# Shaping a nanobody against TraN

The target is TraN, a conjugative transposon protein from Bacteroidales. The nanobody's site on it is a largely hydrophobic patch of β-strands bordered by polar loops.

Target sequence: MRFCVTNIFVDNDILLFRFGLHNRSQIGYTIDFIRFYIQDAKKRKKTAVQQLEQQPLFSFNRPEEVAALSSCDFTVALPKFTIPDKKVLIIEIQERNGGRHFYYKLKNKQLINAEILFPEIVGKP

Starting nanobody: QVQLVESGGGLVQAGGSLRLSCAASGFTEPLSFMAWFRRAPGKEREFVAAIFYIRDPTFYTDSVKGRFTISRDHAKNTVSLQMNSLRPEDTAVYYCAADTRLNADLTSGDFEYWGQGTRVTVSA

Predicted structure:
Amino acid sequence: MRFCVTNIFVDNDILLFRFGLHNRSQIGYTIDFIRFYIQDAKKRKKTAVQQLEQQPLFSFNRPEEVAALSSCDFTVALPKFTIPDKKVLIIEIQERNGGRHFYYKLKNKQLINAEILFPEIVGKP
Amino acid sequence: QVQLVESGGGLVQAGGSLRLSCAASGFTEPLSFMAWFRRAPGKEREFVAAIFYIRDPTFYTDSVKGRFTISRDHAKNTVSLQMNSLRPEDTAVYYCAADTRLNADLTSGDFEYWGQGTRVTVSA
């Protein structure tokens, strides 16, 4: 099971995250939830970690299930934001009734360099 | 009782313009967004445009970007779709949809409320 952020785009104050899920297993994958949250990049002190949740607006082409030996691409949109210095964005995907969970980490540089892609985001993936 | 009523459909020549409206009434909970979908003959219903009620960001399908503009009138509780530079492939029944939830999937079309649709025909 492989999870990728293939593209990040900006459109009218919306951040669009395009994902690719590749199920190389014989067991279908059902997404329970996807979370976006900002937290400290590095723990220099042993203190509580603060997570700032980013709420999605909508998704596009999100699968109910990624069947065995299959792939899908889908998009999740959020209100535009930036990532403060020394923090990262965590994207978390969890499996429903399973243990195949994924974490992707982005720095602000990756987010700020997002392409502006009017037709390509909304058209055929 | 909650209702979404579309209006403004009709027959227009290619290159022309139409303005669709969707009047929302009977809502007791705040809407999170309203959207337009369309269904061409022999095709599945597809997403066209959405406006989100938090600061009114908008989102469009590729084929209408730059030609269609979604907007809302807070005073009249209406959402409009200004359709310019119309093409024969824009011919469809146009549906208004609304939802009180965020994070709905625009492809599945699983929304709480739908209008009955208004027909748009674009002749060559």
């Amino acid at each position: 099971m492989r999870f990728c952020v293939t593209n990040i785009f900006v459109d009218n104050d919306i951040l669009l995250f395009r994902f690719g899920l590749h199920n190389r297993s014989q067991i279908g994958y059902t997404i329970d939830f996807i979370r976006f949250y900002i937290q400290d990049a590095k723990k220099r002190k042993k203190t509580a970690v603060q997570q700032l949740e980013q709420q999605p607006l909508f998704s596009f082409n999100r699968p109910e299930e990624v069947a065995a030996l299959s792939s899908c691409d889908f998009t999740v949109a959020l209100p535009k934001f930036t990532i403060p210095d020394k923090k990262v964005l965590i994207i978390e995907i969890q499996e429903r009734n399973g243990g195949r969970h994924f974490y992707y980490k982005l720095k602000n540089k990756q987010l700020i360099n997002a392409e502006i892609l009017f037709p390509e985001i909304v058209g055929k993936p | 009782q909650v209702q979404l009523v579309e209006s403004g459909g009709g027959l227009v020549q290619a290159g022309g313009s139409l303005r669709l409206s969707c009047a929302a009434s009977g809502f007791t909970e705040p809407l999170s967004f309203m959207a337009w979908f369309r269904r061409a003959p022999g095709k599945e219903r597809e997403f066209v445009a959405a406006i989100f009620y938090i600061r009114d960001p908008t989102f469009y399908t590729d084929s209408v970007k730059g030609r269609f503009t979604i907007s809302r009138d807070h005073a009249k509780n209406t959402v409009s779709l200004q359709m310019n530079s119309l093409r024969p492939e824009d011919t469809a029944v146009y549906y208004c949809a609304a939802d009180t939830r965020l994070n709905a999937d625009l492809t599945s079309g699983d929304f709480e409320y739908w209008g009955q649709g208004t027909r748009v025909t674009v002749s060559a």

Numbering is sequential along each chain, with no antibody scheme applied. The nanobody's CDR3 runs along the target segment from Pro56 to Arg62, pairing backbone to backbone with Leu57 and Ser59. Its CDR2 covers target Ile14, Leu16 and Phe58, beside Asp11 and Asn12. All the structures and binding effects described here are computed predictions, and none has been measured at the bench.

## 1. F52Y+F59V

In CDR2, Phe52 rests against target Leu57 and Phe58, while Phe59 contacts target Ile14, Leu16, Phe58 and Ile121. With a hydroxyl added to the first ring and the second replaced by valine, computed binding goes down sharply. No reliable pose emerges. Lost hydrophobic coverage is a plausible cause, but the two mutations cannot be separated.

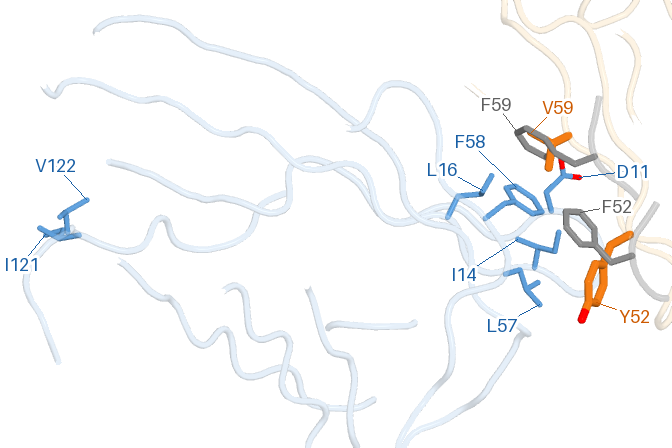
F52Y+F59V near target Ile14, Leu16, Leu57 and Phe58, with old side chains gray, new ones orange and target residues blue. The close-ups each come from a single predicted structure, whose polar contacts are dashed; the text goes by what most predictions agree on, which may be fewer bonds.

## 2. F52L+L102T+S108A

Back on the starting sequence, binder Phe52, over target Leu57 and Phe58, becomes leucine. In CDR3, Leu102 only grazes target Pro56 and Leu57, and Ser108 has no consistent partner. This design underperforms badly in silico. Its placement is uncertain, so contacts cannot tell us which mutation matters.

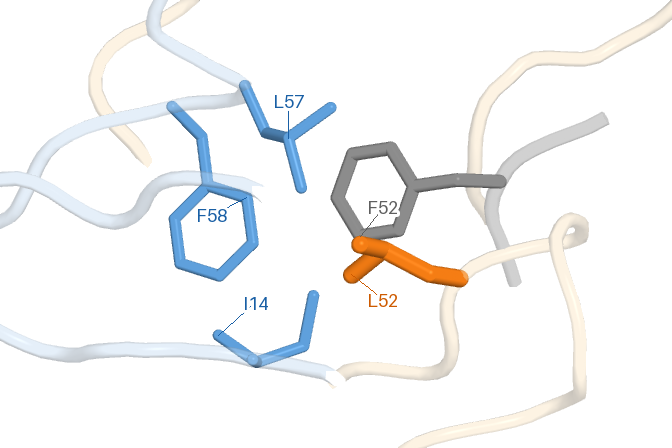
F52L beside target Ile14, Leu57 and Phe58.

## 3. N103M+L106P

Binder Asn103 contacts target Pro56 and pairs with the Leu57 backbone. Binder Leu106 pairs with target Ser59 and lies against Phe58 and Phe60. Replacing both is predicted to be strongly deleterious, and the complex is poorly defined. Proline lacks an amide hydrogen and may disrupt the strand pairing, though methionine could contribute too.

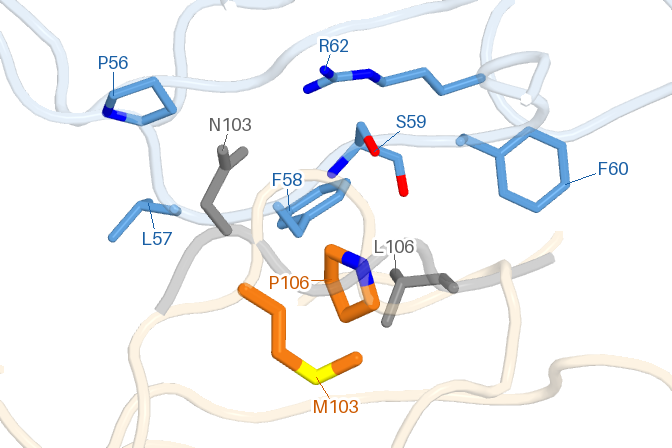
N103M+L106P, overlaid on the earlier pose, along target Pro56 to Phe60.

## 4. P57M+F59W

Binder Pro57 touches target Ile14, part of the hydrophobic patch that binder Phe59 covers. When both side chains are enlarged, computed binding goes down. There is no trustworthy pose to inspect, so crowding by tryptophan is only a guess. The starting sequence remains the working design.

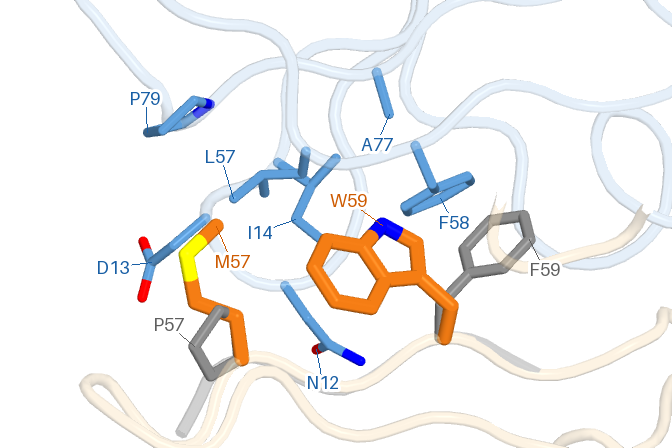
P57M+F59W, overlaid on the earlier pose, near target Asn12, Ile14 and Phe58.

## 5. R55N+N103G

Arg55 in CDR2 has no lasting contact, while binder Asn103 touches target Pro56 and hydrogen-bonds to the Leu57 backbone. The pair outperforms the start in silico and becomes the working design. Gly103 gives up the Pro56 contact but keeps the backbone bond, and Asn55 finds no partner. Glycine may let CDR3 settle more easily against the strand, although it is not tested alone.

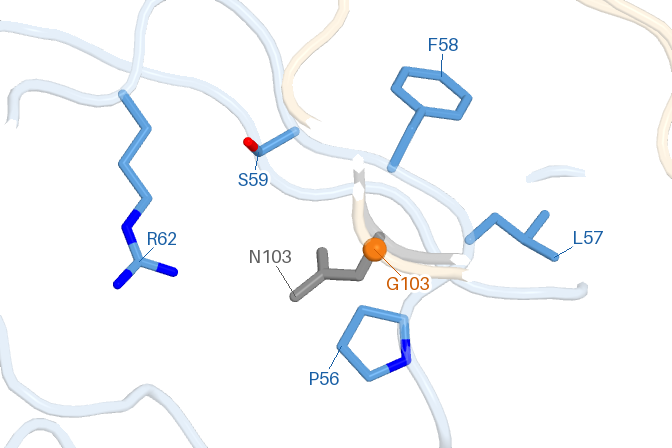
N103G beside target Pro56, Leu57 and Phe58.

## 6. A104I

Binder Ala104 pairs with target Ser59 through its backbone. Isoleucine here is predicted to be beneficial and is carried forward.

The backbone bond persists and the pose shifts. Binder Phe33, Phe52 and Thr107 gain contacts with target Phe58, Ile14 and Phe60, respectively. Binder Pro57 and Phe59 ease away from target Ile14 and Leu16, and framework Lys65 loses its salt bridge to target Asp11. Isoleucine adds no packing against the target itself, so it probably acts indirectly, perhaps because β-branching favors an extended backbone.

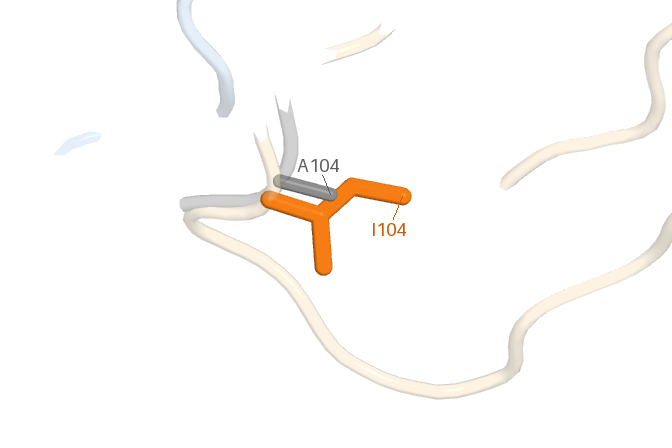
A104I, with no target residue near enough to be drawn.

## 7. G103I+D105N

Binder Gly103 pairs with target Leu57. Binder Asp105 lies against target Ser59 and Phe60, hydrogen-bonding to Ser59 and the backbone of Asn61 and Arg62. Computed binding goes down steeply with these mutations, leaving no dependable pose. Isoleucine may crowd the strand, and asparagine may be a poorer partner for backbone amides than a carboxylate.

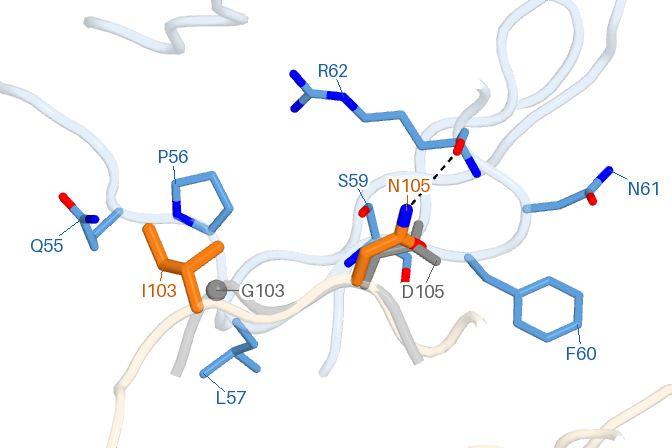
G103I+D105N near target Leu57, Ser59, Asn61 and Arg62.

## 8. S32E+P57F+T107S

On the binder, Ser32 has no stable contact and Pro57 now just brushes target Ile14. Binder Thr107 touches target Phe60 and Asn61, bonding to the latter's backbone. Computed binding goes up, and all three mutations join the working design.

The new Phe57 lies against target Asp11 and Ile14, binder Ser107 keeps the Phe60 contact and the hydrogen bond, and Glu32 stays free. The ring's added coverage is the likeliest explanation, though nothing isolates it.

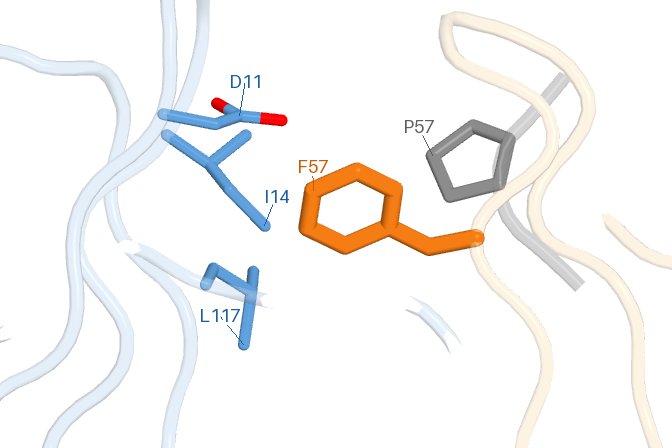
P57F with target Asp11, Ile14 and Leu117.

## 9. F33D+G103F

Phe33 in CDR1 sits against target Phe58, and binder Gly103 pairs with target Leu57. In silico, this design underperforms by a wide margin. The pose moves: binder Asp33 merely skims target Leu57, while Phe103 reaches target Pro56, Phe58, Ser59 and Val76 but loses the backbone bond. The new packing apparently cannot make up for disturbed pairing and a charge beside a hydrophobic patch.

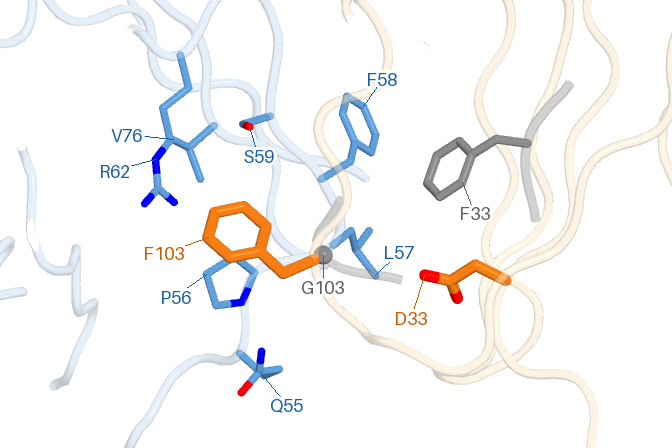
F33D+G103F among target Pro56, Leu57, Phe58, Ser59 and Val76.

## 10. F33W

Here binder Phe33, the partner of target Phe58, changes alone. The larger ring is predicted to be strongly deleterious. Trp33 still reaches Phe58, but binder Asp105 loses hydrogen bonds to the backbone of target Phe60 and Asn61, suggesting that the extra bulk disturbs the seating of CDR3.

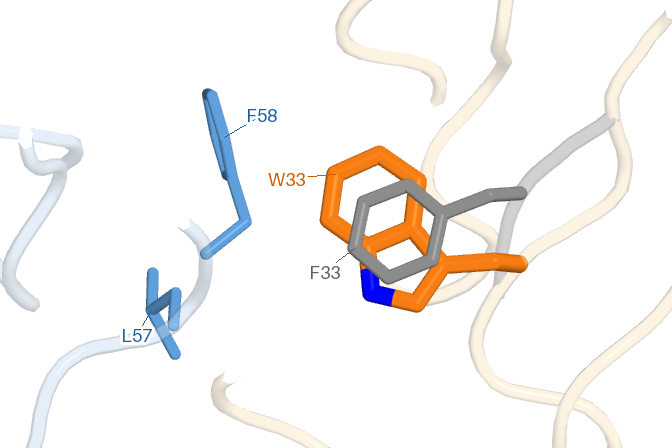
F33W next to target Leu57 and Phe58.

## 11. F52G+D105G

Binder Phe52 now contacts target Ile14 and Leu57, and binder Asp105 bonds to target Ser59 and the backbone from Phe60 to Arg62. Removing both side chains sends computed binding far down. The nanobody has no settled placement, probably because it gives up hydrophobic packing and a polar anchor together.

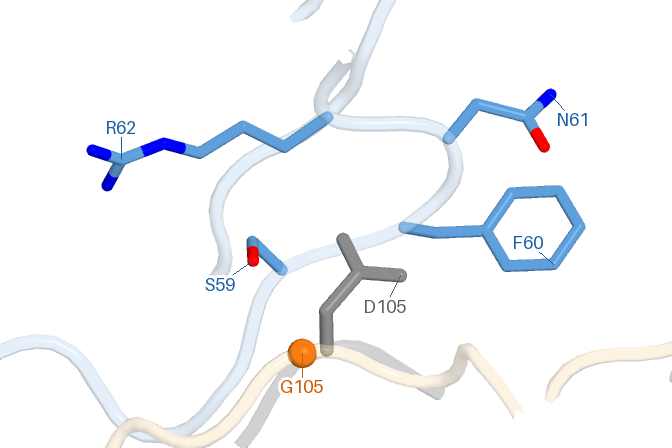
D105G beside target Ser59, Phe60, Asn61 and Arg62.

## 12. F52L+S108A

Leucine replaces binder Phe52 against target Ile14 and Leu57, and alanine replaces the unengaged Ser108. The combination is predicted to be neutral and is not kept. Leu52 retains target Leu57, while binder Ser107 loses its contacts with target Phe60 and Asn61. A ring at 52 thus seems dispensable here, which points to L102T or the earlier background as the trouble in design 2.

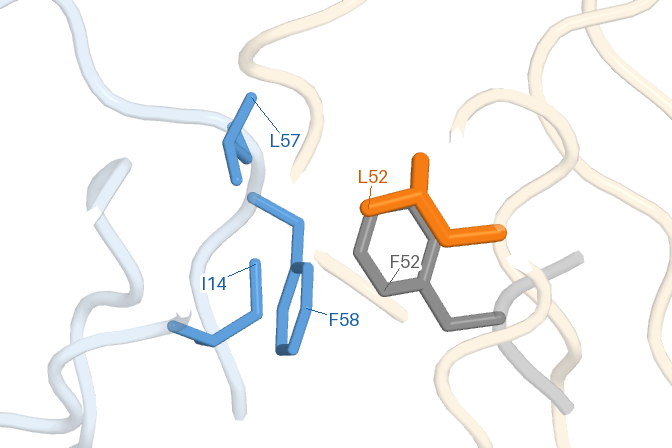
F52L with target Ile14, Leu57 and Phe58.

## 13. F57N+L106I+S107L

Binder Phe57 covers target Asp11 and Ile14. In CDR3, Leu106 contacts target Phe58 and pairs with Ser59, while Ser107 engages target Phe60 and Asn61. The triple mutant heavily underperforms the working design in silico and cannot be placed reliably. Losing both the ring and the serine hydroxyl could explain this, but the blame cannot be divided.

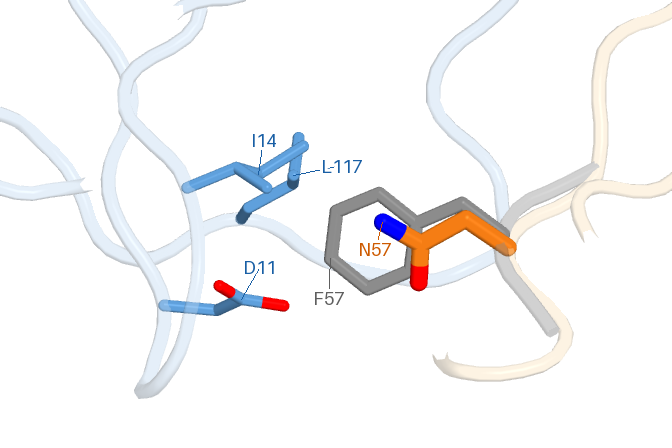
F57N, overlaid on the earlier pose, near target Asp11, Ile14 and Leu117.

## 14. F52L+Y53R

Binder Phe52, still against target Ile14 and Leu57, changes along with its neighbor Tyr53, which has no regular partner. Computed binding goes up, making this the working design. Leu52 contacts target Leu57 and Phe58, and Arg53 makes no persistent contact. Comparison with design 12 suggests that arginine helps, or that keeping Ser108 does, but neither has a direct contact to explain it.

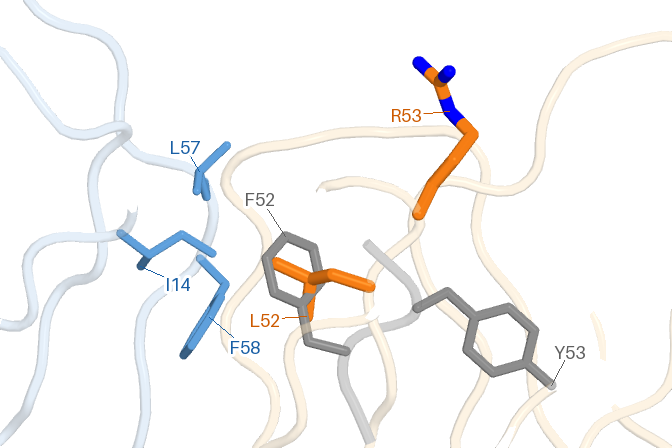
F52L+Y53R near target Ile14, Leu57 and Phe58.

## 15. N55R

Binder Asn55 by now hydrogen-bonds to the backbone of target Asn12. Restoring the original arginine leaves computed binding essentially unchanged, and asparagine stays. Arg55 touches target Asn12 and forms a salt bridge with Asp13, whose value may be offset by desolvating and ordering a long side chain. This also hints that N103G drove the gain in design 5, although the background differs.

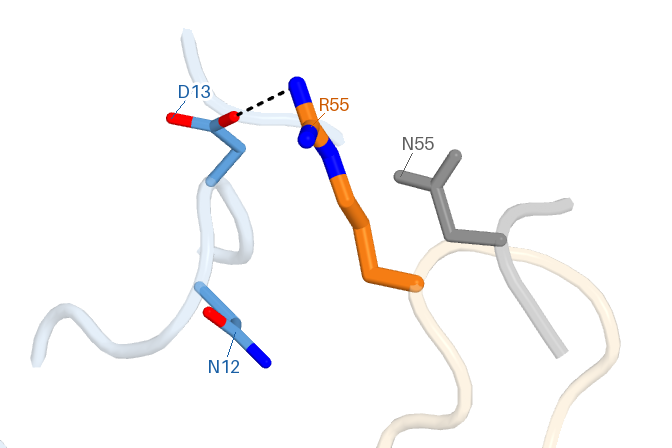
N55R beside target Asn12 and Asp13.

## 16. F33I+G103V

Two β-branched residues replace binder Phe33, against target Phe58, and binder Gly103, paired with target Leu57. The predicted effect is severely deleterious. Ile33 makes no sustained contact, and Val103 loses the backbone bond and only grazes the strand. Those losses seem to outweigh new packing between binder Asp105 and target Arg62.

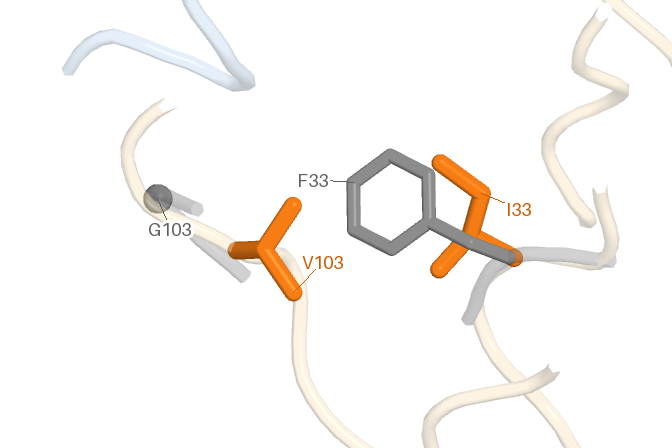
F33I+G103V, with the old binder overlaid on the new pose and no target residue close enough to draw.

## 17. F33L+L106V

Binder Phe33 and Leu106 both touch target Phe58, and Leu106 also pairs with target Ser59. With both shortened, the design underperforms in silico. Val106 keeps the pairing and contacts target Phe58 and Phe60, and binder Asp105 gains packing with target Arg62. Leu33 hardly reaches the target, making the missing ring the likelier cause.

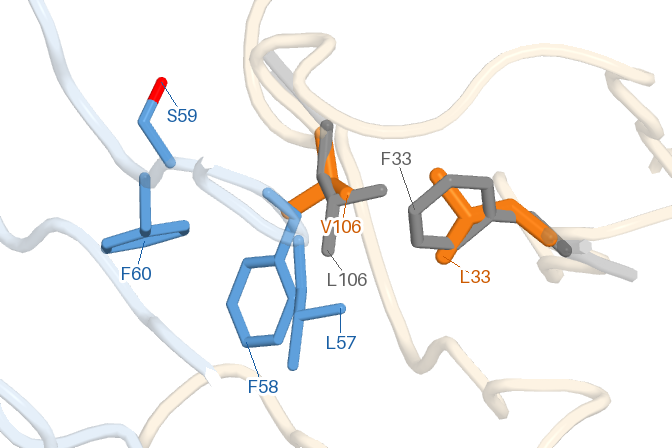
F33L+L106V along target Leu57, Phe58, Ser59 and Phe60.

## 18. F33Y+S108A

Binder Phe33, against target Phe58, gains a hydroxyl, and the uninvolved Ser108 loses one. Computed binding goes down. Yet Tyr33 contacts target Leu57 and Phe58 and bonds to the Leu57 backbone, and binder Ile54 also reaches Leu57. The contacts do not explain the drop, which might reflect the cost of burying a hydroxyl or an indirect effect of S108A.

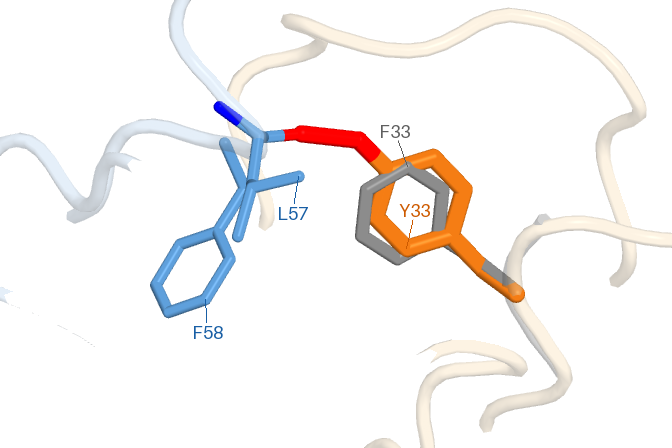
F33Y near target Leu57 and Phe58, with the old binder overlaid on the new pose.

## The final design and what TraN wants

The best overall is design 14, carrying S32E+F52L+Y53R+R55N+P57F+N103G+A104I+T107S. It far outperforms the start in silico, and its interface is predicted with confidence.

Final nanobody: QVQLVESGGGLVQAGGSLRLSCAASGFTEPLEFMAWFRRAPGKEREFVAAILRINDFTFYTDSVKGRFTISRDHAKNTVSLQMNSLRPEDTAVYYCAADTRLGIDLSSGDFEYWGQGTRVTVSA

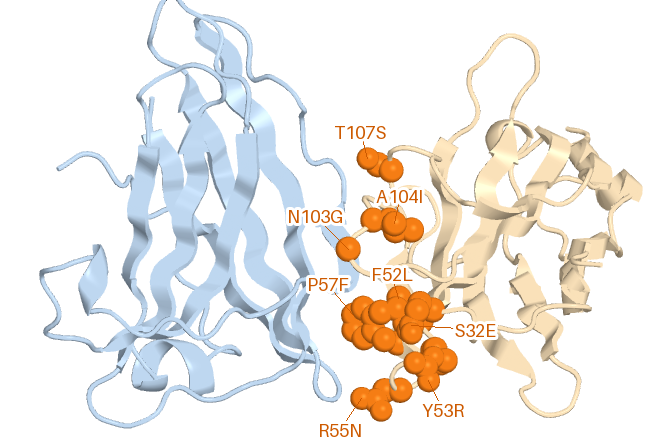
The final complex, with the target pale blue, the binder pale orange and side chains that differ from the start as orange spheres.

The predictions favor a CDR3 that pairs with target Leu57 and Ser59 through the backbone of binder positions 103, 104 and 106. Glycine at 103 and isoleucine at 104 suit this arrangement, with an aliphatic side chain at 106 against target Phe58. Binder Asp105 and a small hydroxyl residue at 107 add hydrogen bonds to the target loop around Asn61.

Around that pairing, they favor hydrophobic cover for target Ile14, Leu16, Leu57, Phe58 and Phe60. The binder supplies phenylalanines at 33, 57 and 59, leucine or phenylalanine at 52, Leu102, and framework Phe47. Position 33 looks particularly selective, since every design replacing its phenylalanine fares worse in silico, although only tryptophan is tested alone.

The predictions argue against bulky hydrophobic residues at 103, proline at 106 and loss of the carboxylate at 105, all on evidence from combined mutations. They also give little reason to chase a peripheral salt bridge to target Asp13, which forms without raising computed binding.